# Fitting a minibinder to an avidin family protein

How can a small helical protein cover a surface that mixes aromatic rings, aliphatic side chains and charges? Burying the oily groups is favorable, but any polar group that loses its water needs a new partner. That is the problem posed by the strands and loops of this target, an avidin family protein from Gammaproteobacteria.

Target sequence: MPNIGHVQYRKSNNSGELIAEWIHADYGRGTGIASGNNDHTFAGNYLIQYFDSQHTLVAELDLEITHKTDAYHLTWRKNGIVTSVGVGMENAGVLYAGYSDVKSTDQ

Starting binder, 67 residues: NPSPVGLSARELRELYAAAEKKGYTPMPVQFAFNIMIGRLEKGTEPSDQDVRNARRRVAEVRAELAQ

Folding the sequences together gives this model.
């Protein structure tokens, strides 16, 4: 079964920062904070930190969001290596994105 | 070993650090390891799913490191 999930982002009061709510098919749900974008748009480059329901830091990644045509494209990287990709749409100030892990070459 | 995955929190951290050095920390590996480490360090009971996820990803990391 592929690893899949969904995340919602809202802009925070701090410029360049997003508040995340995530759900993963296998790992439950939690929150997150993206920071470091130079603009107040969703598109940009962030450090994203994800927390589970017990406030444990469960992942820390580089997140790139680009906006093309009708979609947002999301790429998560760890140490320069893409770990997940996603596609999203913005509605009423919330970016809704589905994501899937990028599989290793050992299939 | 009293851990349900057969590794202490310290051993899990060491294995995770080795995976990071090799560049093998996809999101499911990060989640599985860090959730289990957090449960063990806080002394809270991991769920059955937390245990299954951690066992699976420990095996995958060991296989990756053996390459």
């Amino acid at each position: 079964m592929p690893n899949i999930g969904h995340v919602q982002y809202r802009k925070s009061n701090n410029s360049g920062e997003l508040i995340a709510e995530w759900i993963h098919a296998d790992y439950g749900r939690g929150t997150g904070i993206a920071s470091g974008n130079n603009d107040h748009t969703f598109a940009g480059n962030y450090l994203i930190q994800y927390f589970d329901s017990q406030h444990t830091l469960v992942a820390e990644l580089d997140l790139e969001i680009t906006h093309k045509t009708d979609a947002y494209h999301l790429t998560w990287r760890k140490n320069g290596i893409v770990t997940s990709v996603g596609v999203g749409m913005e509605n009423a100030g919330v970016l809704y994105a589905g994501y899937s892990d990028v599989k290793s070459t050992d299939q | 070993n009293p851990s349900p995955v057969g590794l202490s929190a310290r051993e899990l951290r060491e294995l995770y650090a080795a995976a990071e050095k090799k560049g093998y920390t996809p999101m499911p590996v990060q989640f599985a390891f860090n959730i289990m480490i957090g449960r063990l360090e806080k002394g809270t009971e991991p769920s059955d799913q937390d245990v299954r996820n951690a066992r699976r990803r420990v095996a995958e990391v060991r296989a990756e490191l053996a390459q």

Every structure and every verdict on binding here comes from computation, not experiment.

At the start, the binder's second helix supplies most of the contacts, with M27 against target W76 and F31 among target W22, H24, Y27, V58 and A59. Its third helix meets target D26 and Y27. Each mutant is made from, and compared with, the best design so far, called the template. All changes are in the binder, and target residues are marked as such.

## Q30F and F31W

What happens when neighbors in helix 2 both become larger aromatics? The mutant comes out far behind in the prediction. Q30 originally rests on target A59 beside F31, but the mutant has no reliable placement. Crowding is plausible, though neither change is isolated.

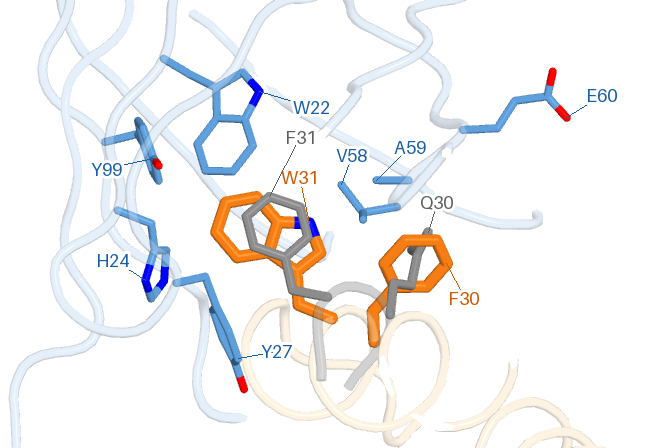
Q30F and F31W near target W22, Y27 and A59, with old side chains gray, new ones orange and target residues blue. Each close-up shows one of several predicted models, with close polar atoms joined by dashes; the text goes by what most predictions agree on, which may be fewer bonds.

## F31L and R39Y

How does helix 2 fare with leucine at 31 and tyrosine at 39? Predicted affinity falls sharply. The changes remove the ring that meets target W22 and H24 and the charge that pairs with target D52. Either loss could matter, and the new complex is too uncertain to tell them apart.

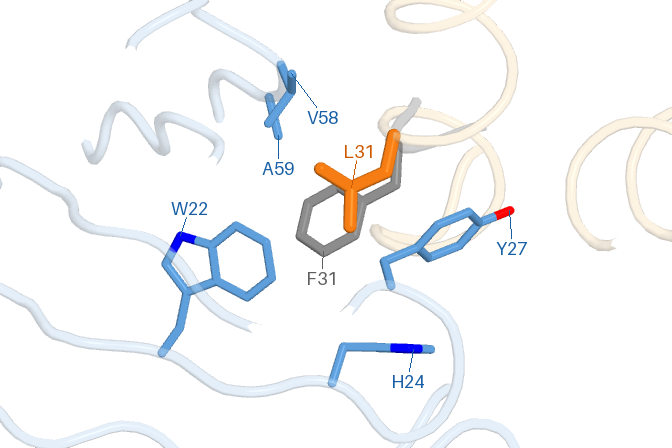
F31L beside target W22, H24, Y27, V58 and A59.

## K42G and Q49A

What follows from trimming two long polar side chains? Predicted affinity is about unchanged, and the template stays. K42 in helix 2 hydrogen-bonds to target T56 and the backbone of target Q54, while Q49 in helix 3 bonds to the backbone of target D26. Neither replacement keeps a lasting contact, suggesting that these bonds gain little over bonds to water.

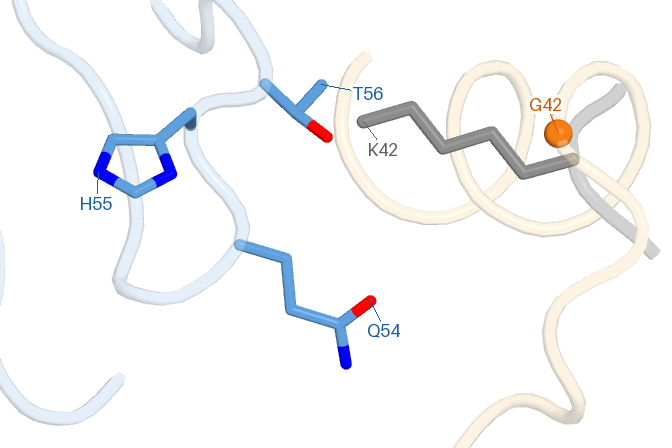
K42G beside target Q54, H55 and T56.

## F31M

Can methionine stand in for phenylalanine in helix 2? The mutant comes out roughly level in the prediction and is not adopted. M31 still lies against target W22 and Y27 but gives up target H24, V58 and A59. A flexible hydrophobic chain appears adequate in this template.

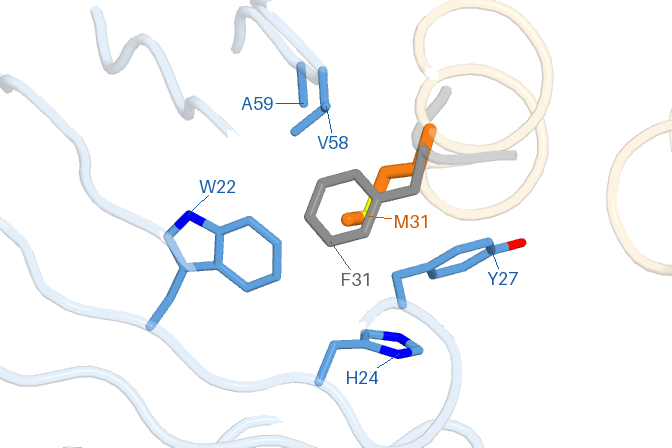
F31M among target W22, H24, Y27, V58 and A59.

## T25W and Q30W

What does tryptophan do at both 25 and 30? The pair is predicted to weaken binding greatly. T25, in the loop before helix 2, only grazes target K78 and T83, while Q30 sits on target A59. No dependable arrangement emerges for the mutant, perhaps because one or both rings lack room.

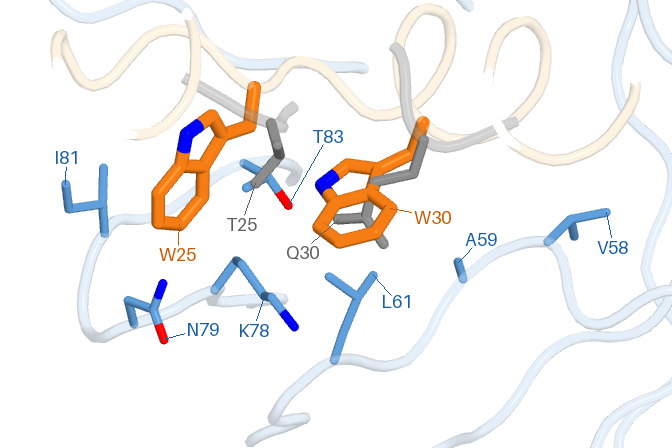
T25W and Q30W near target A59, L61, K78 and T83.

## M27R

How does the site respond when methionine 27 in helix 2 becomes arginine? Predicted affinity rises sharply, and this mutant becomes the template. M27 leans only on target W76. R27 lies along target L61, W76 and Y99, makes a backbone hydrogen bond with target T83, hydrogen-bonds to target S84 and forms a salt bridge with target D101.

Arginine seems to suit both characters of this patch, offering a hydrocarbon stem to the nonpolar side chains and a charged tip to the acid. The gain comes even though binder E20 loses its salt bridge with target K78.

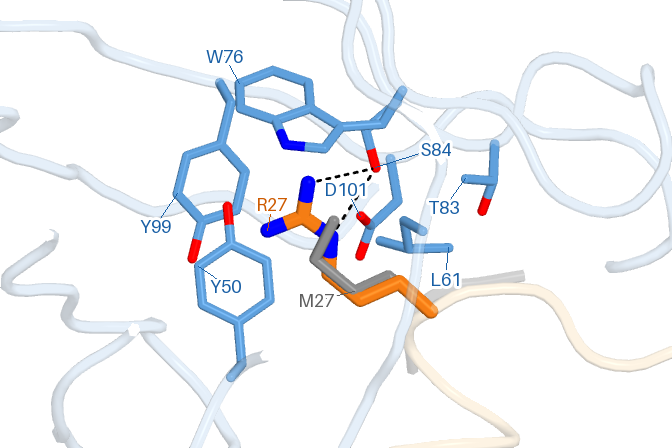
M27R among target L61, W76, T83, S84, Y99 and D101.

## T25S

Does removing a methyl group from loop residue 25 matter? The change is expected to reduce affinity greatly. Serine, like threonine, only brushes the target around K78, so its own contacts explain little. Nearby, however, R27 loses target L61 and its backbone bond with target T83. Threonine's branched side chain may help shape the approach to helix 2.

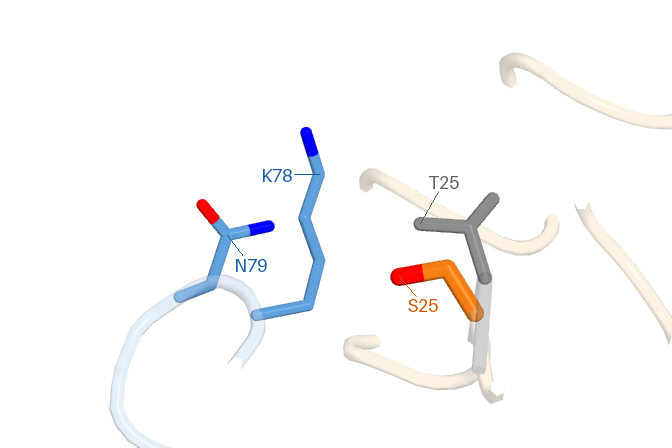
T25S near target K78 and N79.

## F31M and R57E

What if methionine at 31 accompanies a charge reversal in helix 3? This mutant comes out behind in the prediction. M31 keeps only target W22 and Y27, and position 57 trades a hydrogen bond to target Y27 for a salt bridge with target K103. R27 also loses target L61 and T83. The new charge pair apparently does not cover the losses, though the effects are not separated.

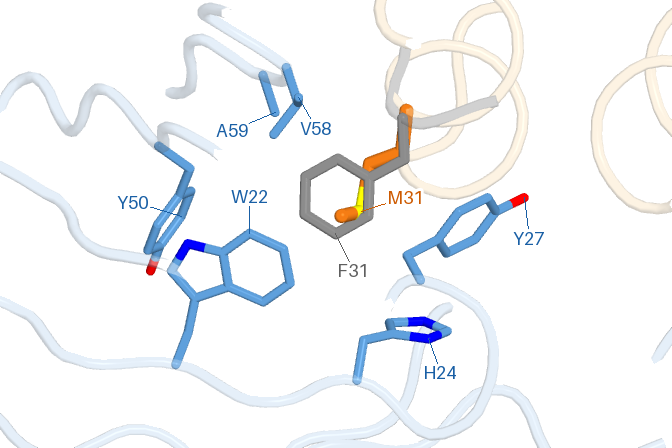
F31M near target W22, H24, Y27 and Y50.

## F31Y and N34L

How does helix 2 take a hydroxyl at 31 and leucine at 34? Predicted affinity falls steeply, and the binder's position becomes uncertain. Leucine cannot reproduce the N34 side chain's hydrogen bond to the backbone of target V58, and tyrosine adds a polar group to a closely surrounded ring. Either could be responsible.

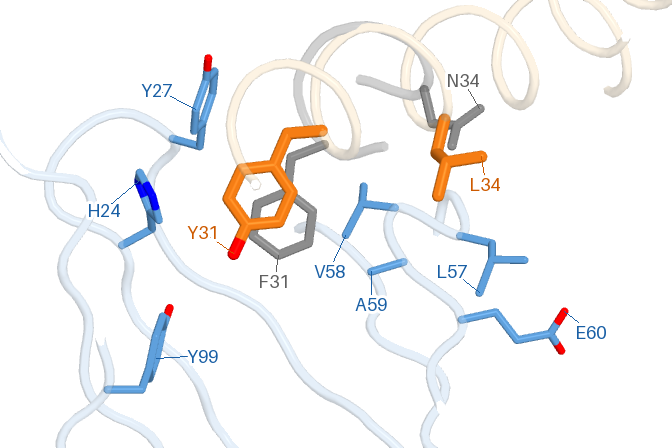
F31Y and N34L near target H24, Y27, V58 and A59.

## P28S and K42G

What comes of serine at 28 and glycine at 42, toward opposite ends of helix 2? Together they are predicted to weaken binding substantially. P28 rests on target Y27 and D101. S28 hydrogen-bonds to target D101, while R27 loses its salt bridge to that acid and its contacts with target L61 and T83. G42 lets go of target Q54 and T56. Since K42G is tolerated in an earlier pair, serine competing for the acid is a reasonable but unproven explanation.

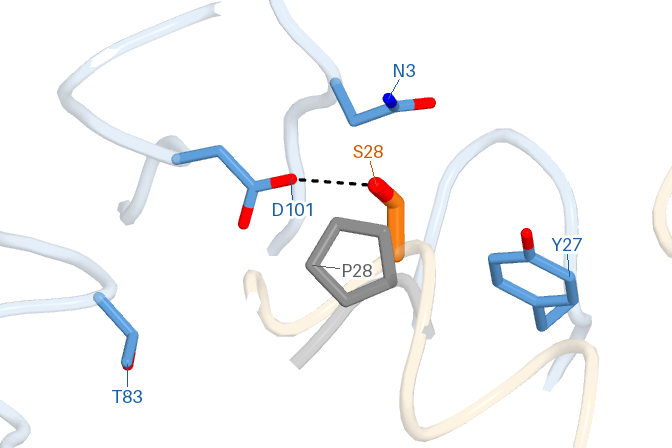
P28S beside target N3, Y27, T83 and D101.

## F31M with R27 present

How does F31M alone behave now that the template carries arginine? It comes out far behind in the prediction. M31 touches target W22, Y27 and V58 but loses target H24 and A59, and R27 again parts from target L61 and T83. A change that is neutral in the starting design may here disturb how the arginine sits.

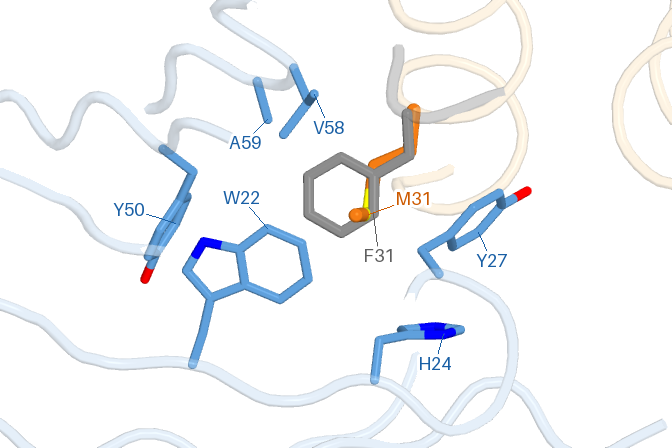
F31M with target W22, H24, Y27, V58 and A59.

## P2L

What is the effect of leucine in the loop at the binder's N terminus? It is expected to reduce affinity markedly. Neither residue has a lasting target contact, so nothing local explains the result. R27 once more loses target L61 and T83, which hints at an indirect effect.

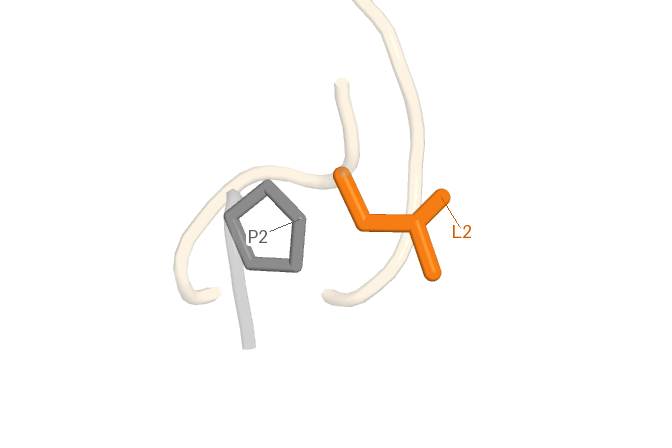
P2L, with the old binder laid onto the new pose and no target residue close enough to draw.

## T44V and R57K

What happens with valine in the loop after helix 2 and lysine in helix 3? The pair is predicted to strengthen binding, and both changes join R27 in the template. T44 hydrogen-bonds to target Q54 and R57 to target Y27, whereas V44 and K57 only skim those partners. The contacts do not explain the gain. The old bonds may scarcely repay the cost of shedding water, but neither change can be credited alone.

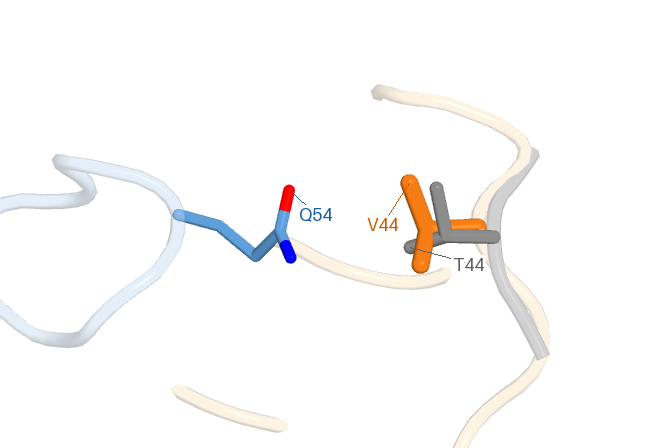
T44V beside target Q54.

## R27M

What does restoring methionine at 27 do in this template? Predicted affinity falls a long way. M27 retains contact with target L61 and W76 but lacks the packing against target Y99 and the polar links to target T83, S84 and D101. This reversal supports the inference that hydrophobic contact alone leaves much of the patch unused.

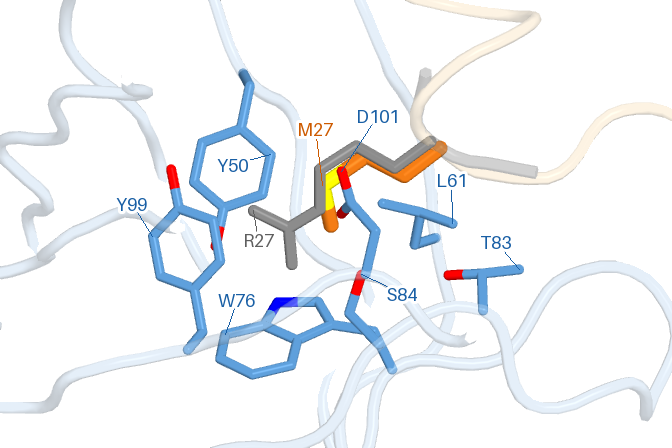
R27M among target L61, W76, S84, Y99 and D101.

## Q30Y

How does tyrosine fare at position 30 of helix 2? The mutant is expected to reduce affinity severely. In this template Q30 rests on target A59 and hydrogen-bonds to the backbone of target E60, while Y30 yields no trustworthy complex. Isolating this position suggests that a ring fits poorly, consistent with the earlier pairs containing Q30F and Q30W.

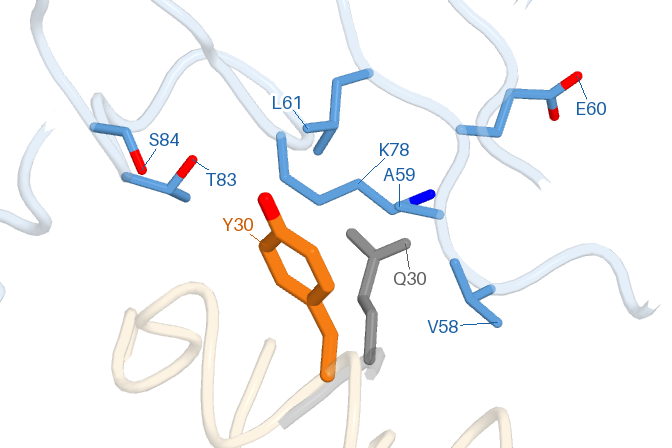
Q30Y near target V58, A59, E60 and L61.

## R27M and V44T

What if positions 27 and 44 both return to their starting residues? The mutant comes out well behind in the prediction. M27 touches target W76 and Y99 without arginine's polar bonds, and T44, like valine, only grazes target Q54. Because R27M alone causes a large drop, it is probably enough to account for this one.

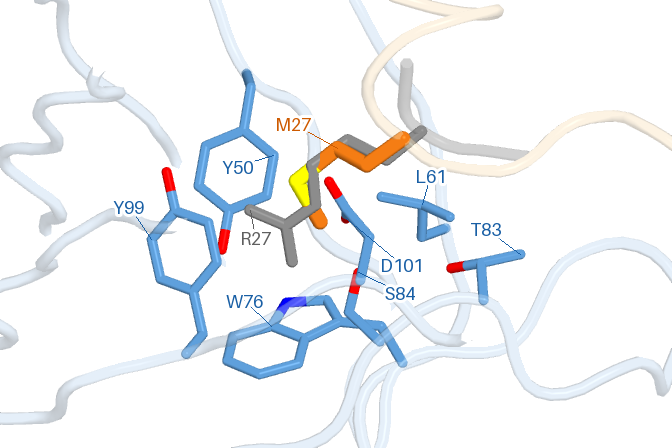
R27M beside target W76, T83, Y99 and D101.

## F31M with R27, V44 and K57 present

How does methionine at 31 fare alongside V44 and K57? Predicted affinity holds about steady, and the template keeps phenylalanine. M31 now reaches target W22, Y27, V58 and A59, missing only target H24 among the ring's partners. A32 loses target Y27, but R27 keeps its contacts, which may explain why methionine is tolerated here.

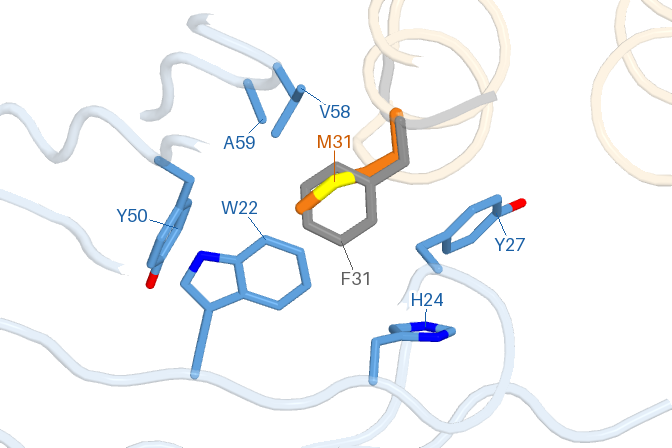
F31M surrounded by target W22, H24, Y27, V58 and A59.

## R27L and P28R

Can arginine move one place along helix 2, with leucine taking its seat? The pair is predicted to weaken binding greatly. R28 forms a salt bridge with target D101, which proline merely rests on, and a hydrogen bond to target S104. But L27 touches only target Y99, and Q30 loses its bond to target E60. Pairing with the acid appears insufficient without the rest of R27's contacts.

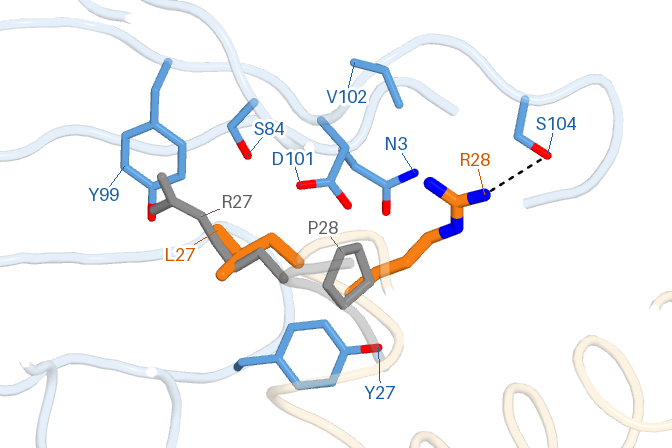
R27L and P28R near target Y27, Y99, D101 and S104.

## What this target wants from a binder

The best design carries M27R, T44V and R57K, and it comes out far ahead of the start in the prediction, with a confidently modelled interface.

Its sequence: NPSPVGLSARELRELYAAAEKKGYTPRPVQFAFNIMIGRLEKGVEPSDQDVRNARRKVAEVRAELAQ

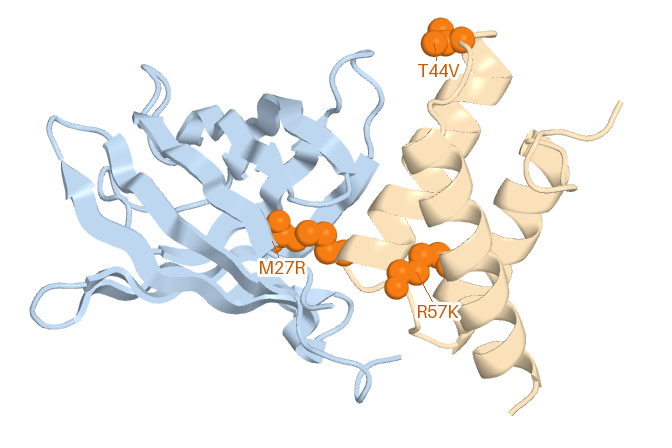
The whole final complex, with the target pale blue, the binder pale orange and side chains that differ from the start as orange spheres.

Above all, the predictions favor arginine at binder position 27, where one side chain can cover target L61, W76 and Y99 while pairing with target D101. Its seating seems delicate: every mutant that keeps R27 but loses its contacts with target L61 and T83 comes out behind. Keeping P2, T25 and P28 is therefore the favored course, even though P2 makes no steady contact itself.

At position 31 they favor a hydrophobic side chain against target W22, H24, Y27, V58 and A59. Phenylalanine is the dependable choice, and methionine matches it only in some templates. Position 30 suits a slender glutamine that can reach the target backbone. A32, N34, I35, R39 and N53 fill out the interface, although none is tested alone.

The outer hydrogen bonds seem more negotiable, since K42 and Q49 can be trimmed together with little predicted effect, and V44 with K57 is preferred despite lighter contact. The predictions argue against aromatic rings at 30, a purely hydrophobic residue at 27, and adding a salt bridge at the expense of the packing around positions 27 and 31.